Side-chain changes in a nanobody designed against the thioesterase THEM4

The target is the acyl-coenzyme A thioesterase THEM4 from Candidatus Cloacimonadota, possibly a single domain of it: MENKEYQKCFVCGKENPIGLKVDFSLDDSGNATAKLMIASDYEGYPGVVHGGIISTLLDEAMAKAVFALGKAAFTANMSLKYRRQLSSNTPVTLEGRITTDRGRFIKTAATIFDDDGIYAEAEALFVLPRK

The starting binder is a nanobody (VHH): QVQLVESGGGLVQAGGSLRLSCAASGFSDDVWRMEWYRQAPGKEREGLELTYNDGHGTRYADSVKGRFTISRDNAKNTVYLQMNSLKPEDTAVYYCNVGGWTDDDGFEEYWGQGTQVTVSA

A model of the two together, with the target as the first chain:
Amino acid sequence: MENKEYQKCFVCGKENPIGLKVDFSLDDSGNATAKLMIASDYEGYPGVVHGGIISTLLDEAMAKAVFALGKAAFTANMSLKYRRQLSSNTPVTLEGRITTDRGRFIKTAATIFDDDGIYAEAEALFVLPRK
Amino acid sequence: QVQLVESGGGLVQAGGSLRLSCAASGFSDDVWRMEWYRQAPGKEREGLELTYNDGHGTRYADSVKGRFTISRDNAKNTVYLQMNSLKPEDTAVYYCNVGGWTDDDGFEEYWGQGTQVTVSA
């Protein structure tokens, strides 16, 4: 999956000059995980990571988990819960996982957290295009 | 219609134990996320613990760490809170909060009505 167009992904693309450049890996359960710090360039209010950036990270983590199933799917809906404000430059873990796989319809969840707890979480429905 | 049935509250002496339960029905899939909160008189509602149906994401509030244990029975869509070494400051209304998928593939969140726990000195 290493081509110029894919390398422009806002979250994981290495050739996107404004991208977040998150490096995901898969754990033994097939969950997509990443460790990162979000720079102050992505703040909403002074010192605080923009909620939209957090939502983008959660969506991509879930998409990576779906991709690990060998499926290319689109986010159809997403529900978010913000639990704590995330300060910029704070080390966090981002994790995405499959909750239910029904072929064309895949339910997922993601969290962004540190040792003290969860900053935000999302649940989403991914849908494979019809053929 | 989604319904939550909380039980297990009551009056207990300090040092004692209680087990709260919250049974969920009306979701289209297994309930994904189950949480316990409490609200003491004159205070804001406080999150205590949560669990996902795959066992990930469990968190304990510092004030109850080591004393309270969350568990769940996915077959019954029921979450439990085992409360040990209870203190008078644990007196509160305890609420379950449940998140899950509904018939239209939407993700929805529901609150229980609350159950009173009173810990006497």

Residues are numbered sequentially along each chain, with no antibody numbering scheme. Every structure and outcome here is computed, and nothing rests on a binding measurement.

The site is a surface of beta strands, rich in charged side chains. The target presents basic K81, R83, R97, R102 and K107, acidic E95, E121 and E123, and nonpolar A109, F113, I118, A124 and L125. The nanobody meets it with all three CDR loops and part of its framework. Each variant is compared with the parent sequence, meaning the best design up to that point.

What happens when the binder takes N53->S in CDR2 and D105->M in CDR3? N53 has no lasting contact with the target, and D105 only grazes target N77 and L125. This variant is predicted to bind better, and both changes are carried forward. S53 is still out of contact, while M105 forms a backbone hydrogen bond to N77. Methionine plausibly suits the neighbourhood of a leucine better than a carboxylate does, but this comparison cannot divide the credit between the changes.

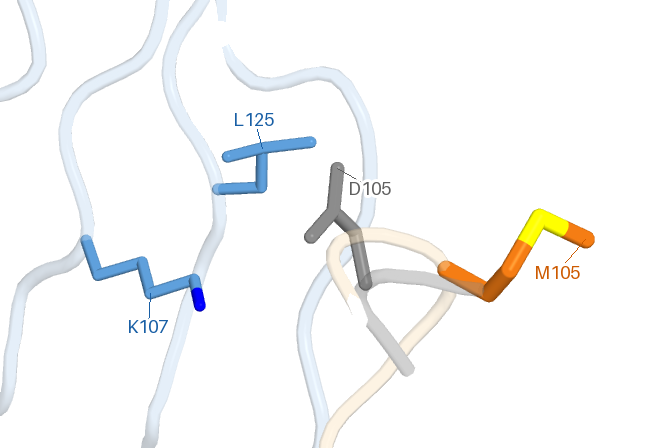
Binder change D105->M near target K107 and L125, with the old side chain in gray, the new one in orange and target residues in blue. These views use one predicted model apiece and draw its polar contacts as dashes; the text follows the consensus of the predictions, so the two can differ.

How does the new parent respond to S28->T in CDR1 with G106->N in CDR3? S28 brushes target R102 and K107, and G106 makes no consistent contact. Predicted binding is improved, so the pair joins the parent sequence. T28 touches the target as lightly as serine did, and N106 stays clear of it. Elsewhere, binder T58 settles against target I118, and binder E35 loses its salt bridge to K81. Altered loop shape is a possibility, but the contacts offer no clear explanation.

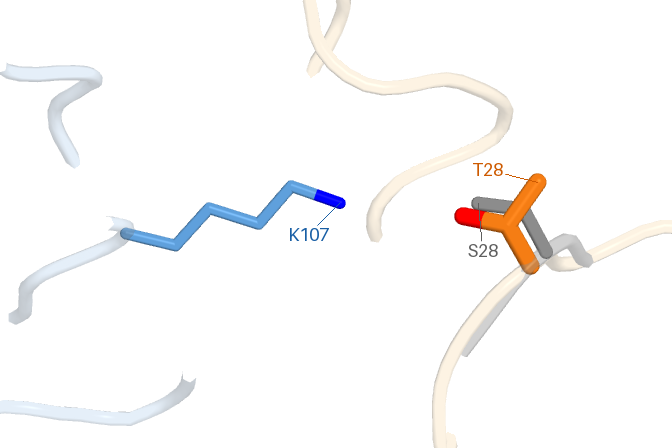
Binder change S28->T beside target K107.

What does F107->Q do in CDR3? The binder's phenylalanine lies against target S79 and E123. The variant is expected to be a much weaker binder and is set aside. Q107 hydrogen bonds to both residues and still rests on E123, but binder W32 loses its packing with R97 and T99, and binder H56 its hydrogen bond to R97. Polar partners do not necessarily call for a polar side chain. The broad nonpolar ring probably helps seat the nanobody in a way that the new hydrogen bonds cannot replace.

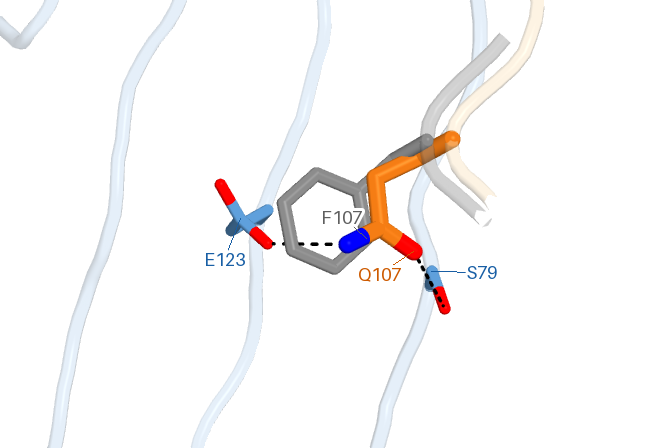
Binder change F107->Q with target S79 and E123.

And F107->L, together with D54->N in CDR2? Besides the ring's contacts with S79 and E123, this involves a salt bridge from binder D54 to target R97. The combination is predicted to bind worse and is not kept. L107 reaches E123 but no longer S79. N54 lies against R97 and hydrogen bonds to E95, while binder H56 lets go of R97 and binder R33 loses its salt bridge to E123. Either the smaller nonpolar surface or the missing charge could be responsible.

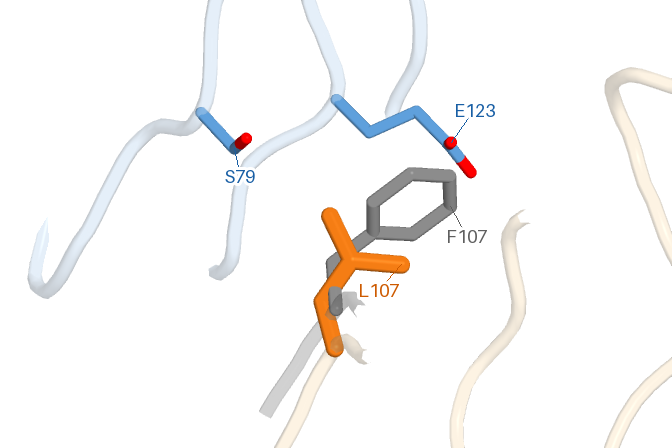
Binder change F107->L with target S79 and E123.

What if S53->N and M105->D restore the starting residues at those positions? In this parent, S53 is out of contact, while M105 leans on target L125 and keeps its backbone hydrogen bond to N77. Predicted binding is sharply reduced, and the parent stands. N53 finds no partner. D105 retains the backbone bond but gives up the packing on L125, and binder T58 leaves I118. Since aspartate can make the same bond, any advantage of methionine more likely lies in its nonpolar side chain, though position 53 may also contribute.

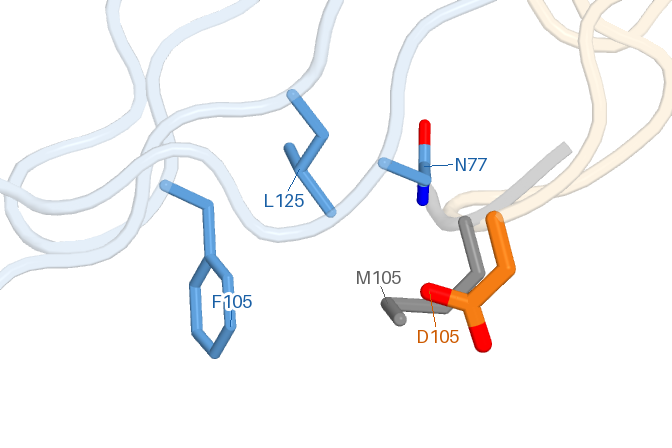
Binder change M105->D among target N77, F105 and L125.

How does the framework change E49->A fare? Binder E49 has no persistent contact with the target. The change is predicted to be advantageous and enters the parent sequence. A49 does not touch the target either, but nearby contacts rearrange. Binder H56 gains a hydrogen bond to E95, and binder R59 lies against G117 and hydrogen bonds to the backbone of D114. In exchange, binder Y52 and T58 leave I118, and binder Y60 loses a hydrogen bond to R83. The effect appears indirect: removing the glutamate may let CDR2 settle differently on the target.

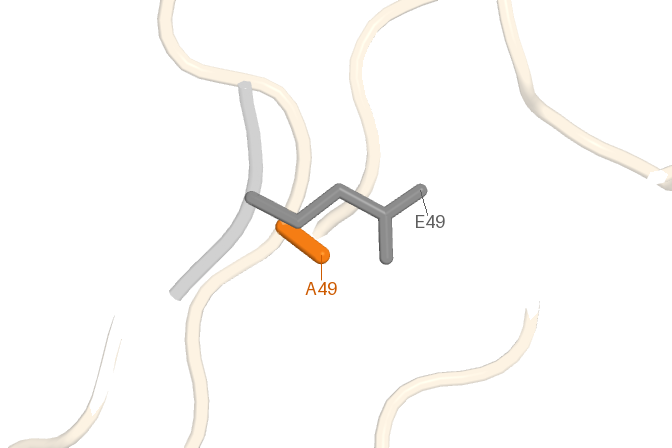
Binder change E49->A, with no target residue near enough to be drawn.

What is the effect of D103->N in CDR3? The aspartate has only a glancing contact with target K107. Predicted binding is essentially unchanged, and the parent keeps D103. The asparagine skims K107 in the same way, which suggests that a charge this loosely engaged contributes little.

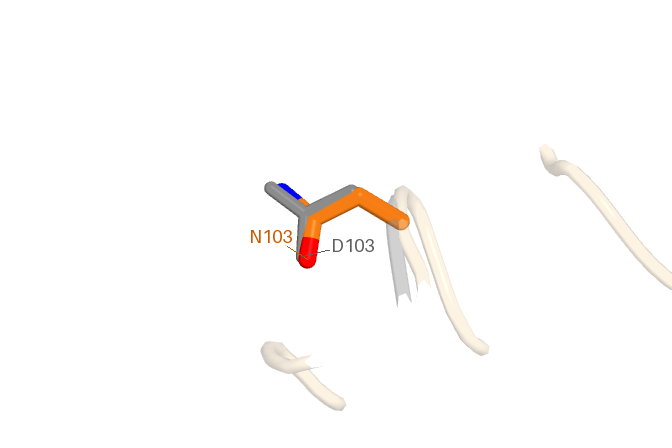
Binder change D103->N, with no target residue within drawing range.

What follows from Y52->F in CDR2? The binder's tyrosine hydrogen bonds to target E121. This variant is predicted to bind worse, so tyrosine stays. F52 packs against R97 but has no hydroxyl to offer E121. Because the hydroxyl is the only chemical difference between these side chains, its bond to the carboxylate is the likely source of tyrosine's advantage.

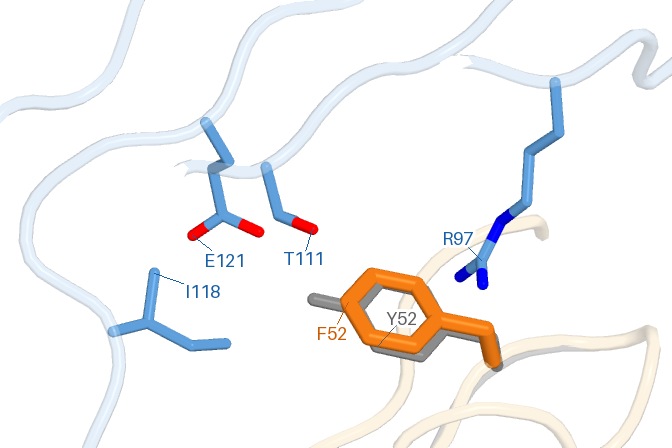
Binder change Y52->F among target R97, T111, I118 and E121.

How does M105->D behave on its own? In the current parent, the methionine rests on target L125. The variant scores below the parent in predicted binding and is dropped. D105 still touches L125 and makes a backbone hydrogen bond to N77, so a simple tally of contacts would mislead. The probable difference is their quality: a carboxylate pays to shed water beside a leucine, whereas methionine benefits from being covered.

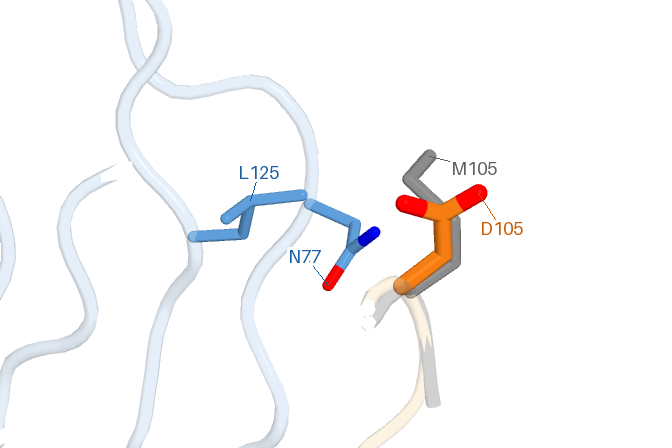
Binder change M105->D with target N77 and L125.

What about the neighbouring change, D104->S? Binder D104 forms salt bridges with target R102 and K107. The change is predicted to be tolerated, with no clear gain or loss, and is not adopted. S104 merely brushes K107 and L125. The lost salt bridges may be worth little more than the interactions with water that they displace, or binder D29, which pairs with the same basic residues, may suffice.

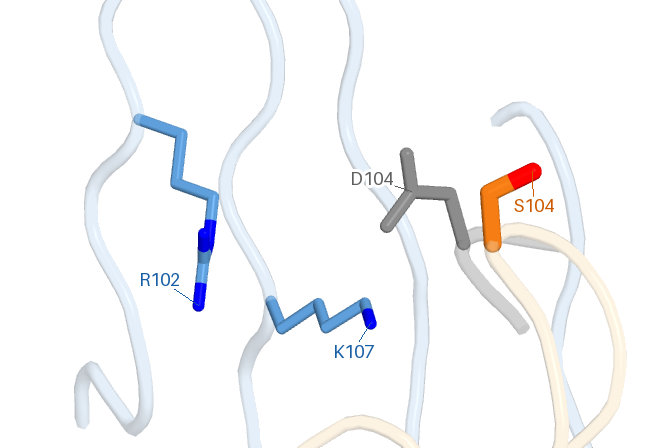
Binder change D104->S with target R102 and K107.

Where does F107->H lead? The binder's phenylalanine again starts out against target S79 and E123. The change is predicted to be severely damaging and is discarded. H107 keeps both contacts and adds a hydrogen bond to E123, yet CDR1 rearranges. Binder W32 comes away from R97 and T99, and D29 loses its salt bridge to K107 as binder D30 engages T100, R102 and K107. As with glutamine, a polar replacement coincides with disruption some distance away. Being aromatic seems insufficient here, and phenylalanine's size and nonpolar character probably both matter.

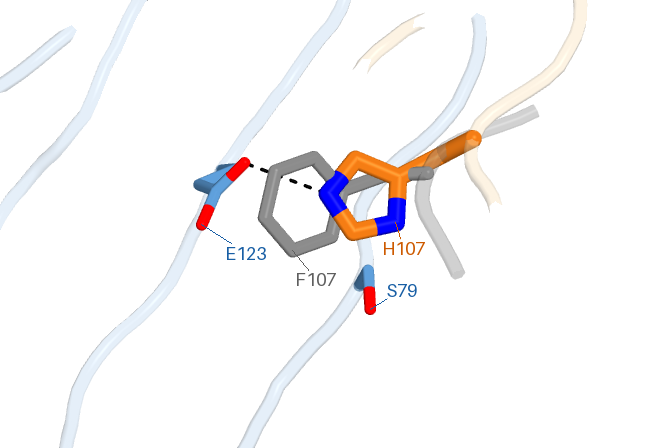
Binder change F107->H with target S79 and E123.

What comes of Y52->T? The residue being replaced is the CDR2 tyrosine that hydrogen bonds to target E121. The variant is expected to be a far weaker binder and is not kept. No reliable bound arrangement emerges, so its contacts cannot be described. Threonine has a hydroxyl, but presumably holds it too close to the backbone to reach E121, and it also lacks the ring that phenylalanine preserved.

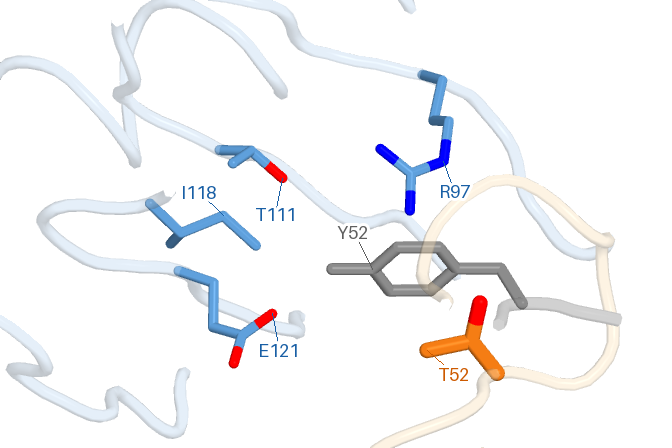
Binder change Y52->T with target R97, T111, I118 and E121.

How does the design respond to D29->T in CDR1? Binder D29 forms salt bridges with target R102 and K107. Predicted binding is greatly reduced, and the aspartate remains. T29 has no stable contact, and the nanobody shifts on the target. Binder D30 picks up K107 and binder V31 meets T99, but W32 loses its packing against R97, T99 and A109. D29 thus appears to hold CDR1 in register. It shares its partners with D104, yet the two are not equally replaceable in the predictions.

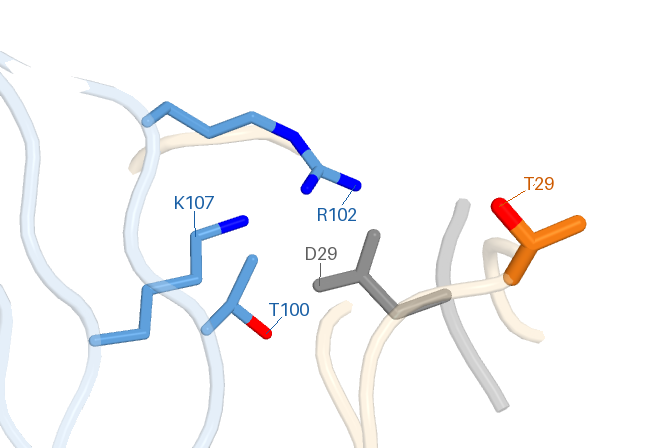
Binder change D29->T near target T100, R102 and K107.

What happens with L50->F in CDR2 plus M105->D? L50 lightly touches target R83 and I118, and M105 lies on L125. This variant is predicted to bind much worse, and neither change is retained. F50 packs against R83, while D105 has only its backbone hydrogen bond to N77. Binder R59 loses its bond to the D114 backbone, and binder E35 comes close to the like-charged E121. The fall exceeds that of M105->D alone, suggesting that the bulkier residue at 50 adds a cost.

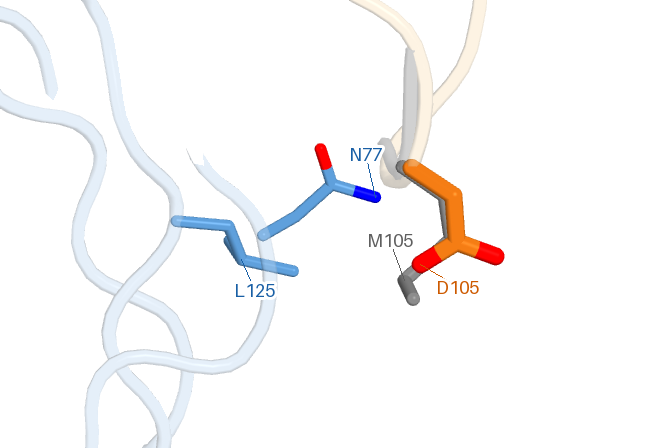
Binder change M105->D, made alongside L50->F, with target N77 and L125.

What results from combining D54->N and D104->S? Binder D54 pairs with target R97, and D104 with R102 and K107. The variant falls below the parent in predicted binding and is left behind. Both new residues make only fleeting contacts, N54 with R97 and S104 with K107 and L125, and binder R59 loses its hydrogen bond to the D114 backbone. Since D104->S was about neutral alone, suspicion falls on position 54.

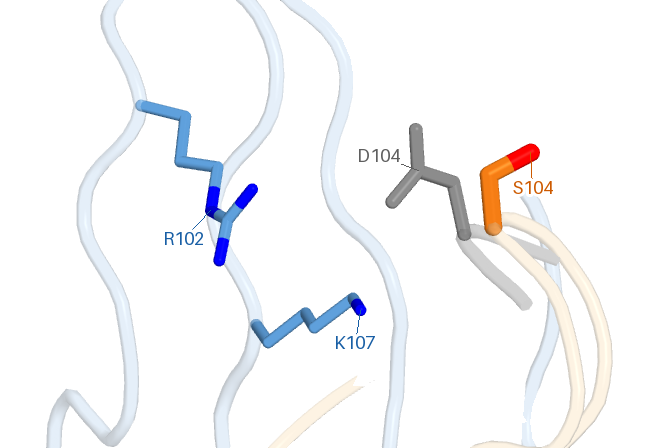
Binder change D104->S, made alongside D54->N, with target R102 and K107.

What does D54->N do by itself? It replaces the binder's salt-bridge partner for target R97 with an amide. The variant is expected to be a weaker binder, so D54 stays. N54 hardly reaches R97, and the bond from binder R59 to D114 disappears again. Asparagine is nearly the same shape as aspartate, which points to the negative charge as the useful feature.

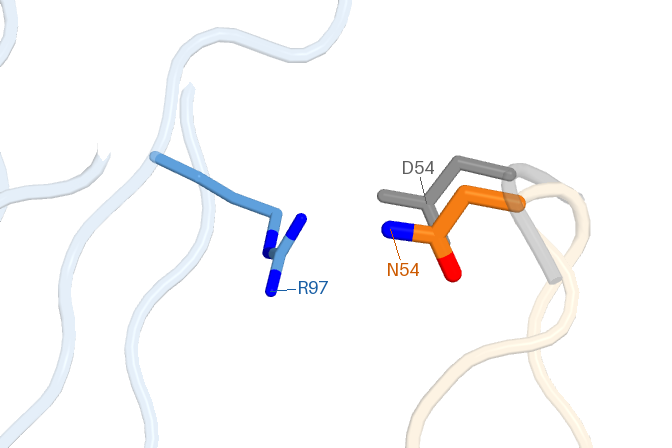
Binder change D54->N beside target R97.

How do D54->G and M105->D act together? In the parent, these residues supply the salt bridge to target R97 and the packing on L125. The pair is predicted to be highly damaging and is not carried forward. G54 scarcely touches R97, and D105 makes only the backbone bond to N77. Binder H56 loses its hydrogen bond to R97, and W32 moves from R97 and T99 toward T111 and E121. The loss is greater than with M105->D alone, consistent with D54 helping to organize the contacts around R97.

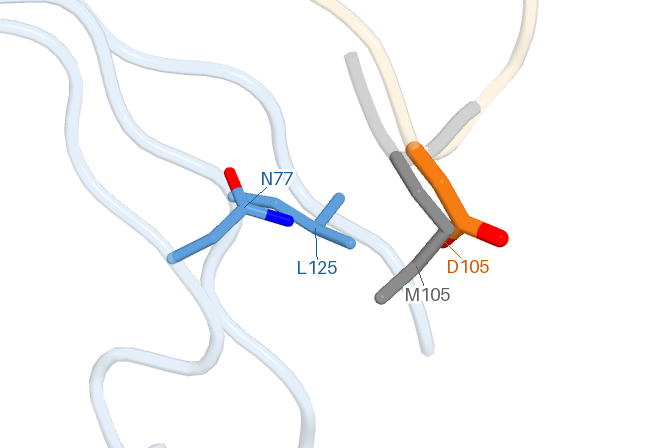
Binder change M105->D, made alongside D54->G, with target N77 and L125.

What is the outcome of L50->F with W101->Y in CDR3? L50 grazes target R83 and I118, while W101 spreads over K107, E123, A124 and L125. The variant is predicted to bind far worse and is set aside. F50 presses against R83, I118 and E121. Y101 keeps K107 and hydrogen bonds to the A124 backbone, but covers less of the patch. The nanobody shifts, and binder W32 leaves R97, T99 and A109. Added bulk at 50, a smaller ring at 101, or both could be the cause.

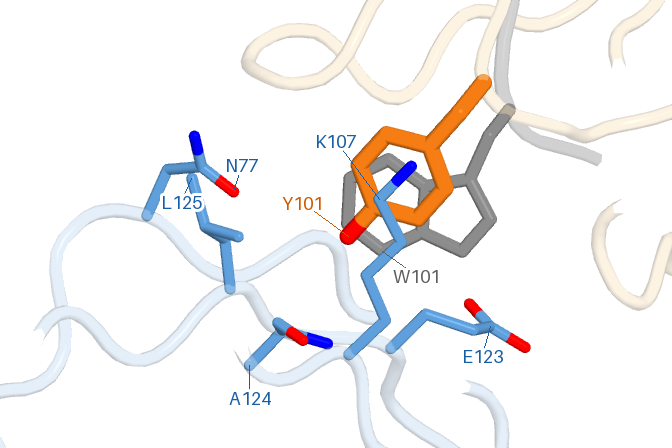
Binder change W101->Y, made alongside L50->F, among target N77, K107, E123, A124 and L125.

The best design overall carries S28->T, E49->A, N53->S, D105->M and G106->N. It is predicted to bind far better than the starting nanobody, and its interface is modelled with confidence.

Its sequence is: QVQLVESGGGLVQAGGSLRLSCAASGFTDDVWRMEWYRQAPGKEREGLALTYSDGHGTRYADSVKGRFTISRDNAKNTVYLQMNSLKPEDTAVYYCNVGGWTDDMNFEEYWGQGTQVTVSA

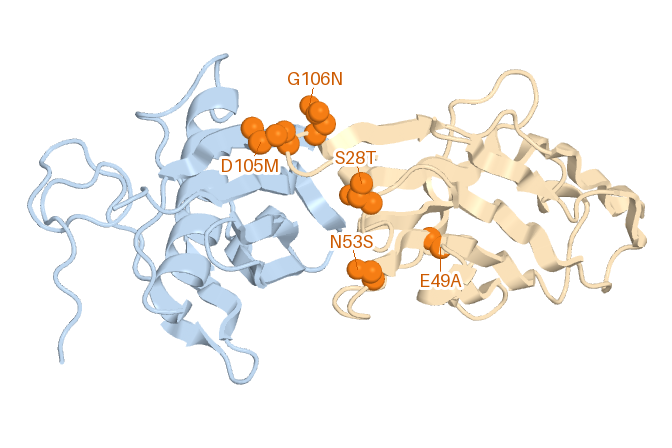
The whole final complex, with the target in pale blue, the binder in pale orange and side chains that differ from the start as orange spheres.

For this target, the predictions favor nonpolar packing held in place by well-positioned polar groups. The binder does best with an aspartate at 29 for target R102 and K107, another at 54 for R97, and a tyrosine at 52 whose hydroxyl reaches E121. The predictions also favor phenylalanine at 107 over S79 and E123, methionine at 105 beside L125, and alanine over glutamate at framework position 49. Binder W32 and W101 cover much of the strand surface and look worth keeping, although W32 is never changed and W101 only in combination. The charges at 103 and 104 each appear dispensable.

The predictions disfavor polar residues at 107, aspartate at 105, loss of the acid at 29 or 54, loss of the hydroxyl or ring at 52, and probably extra bulk at 50. New hydrogen bonds do not make up for disturbed packing in these variants, and many of the largest predicted losses come with binder W32 slipping off target R97 and T99.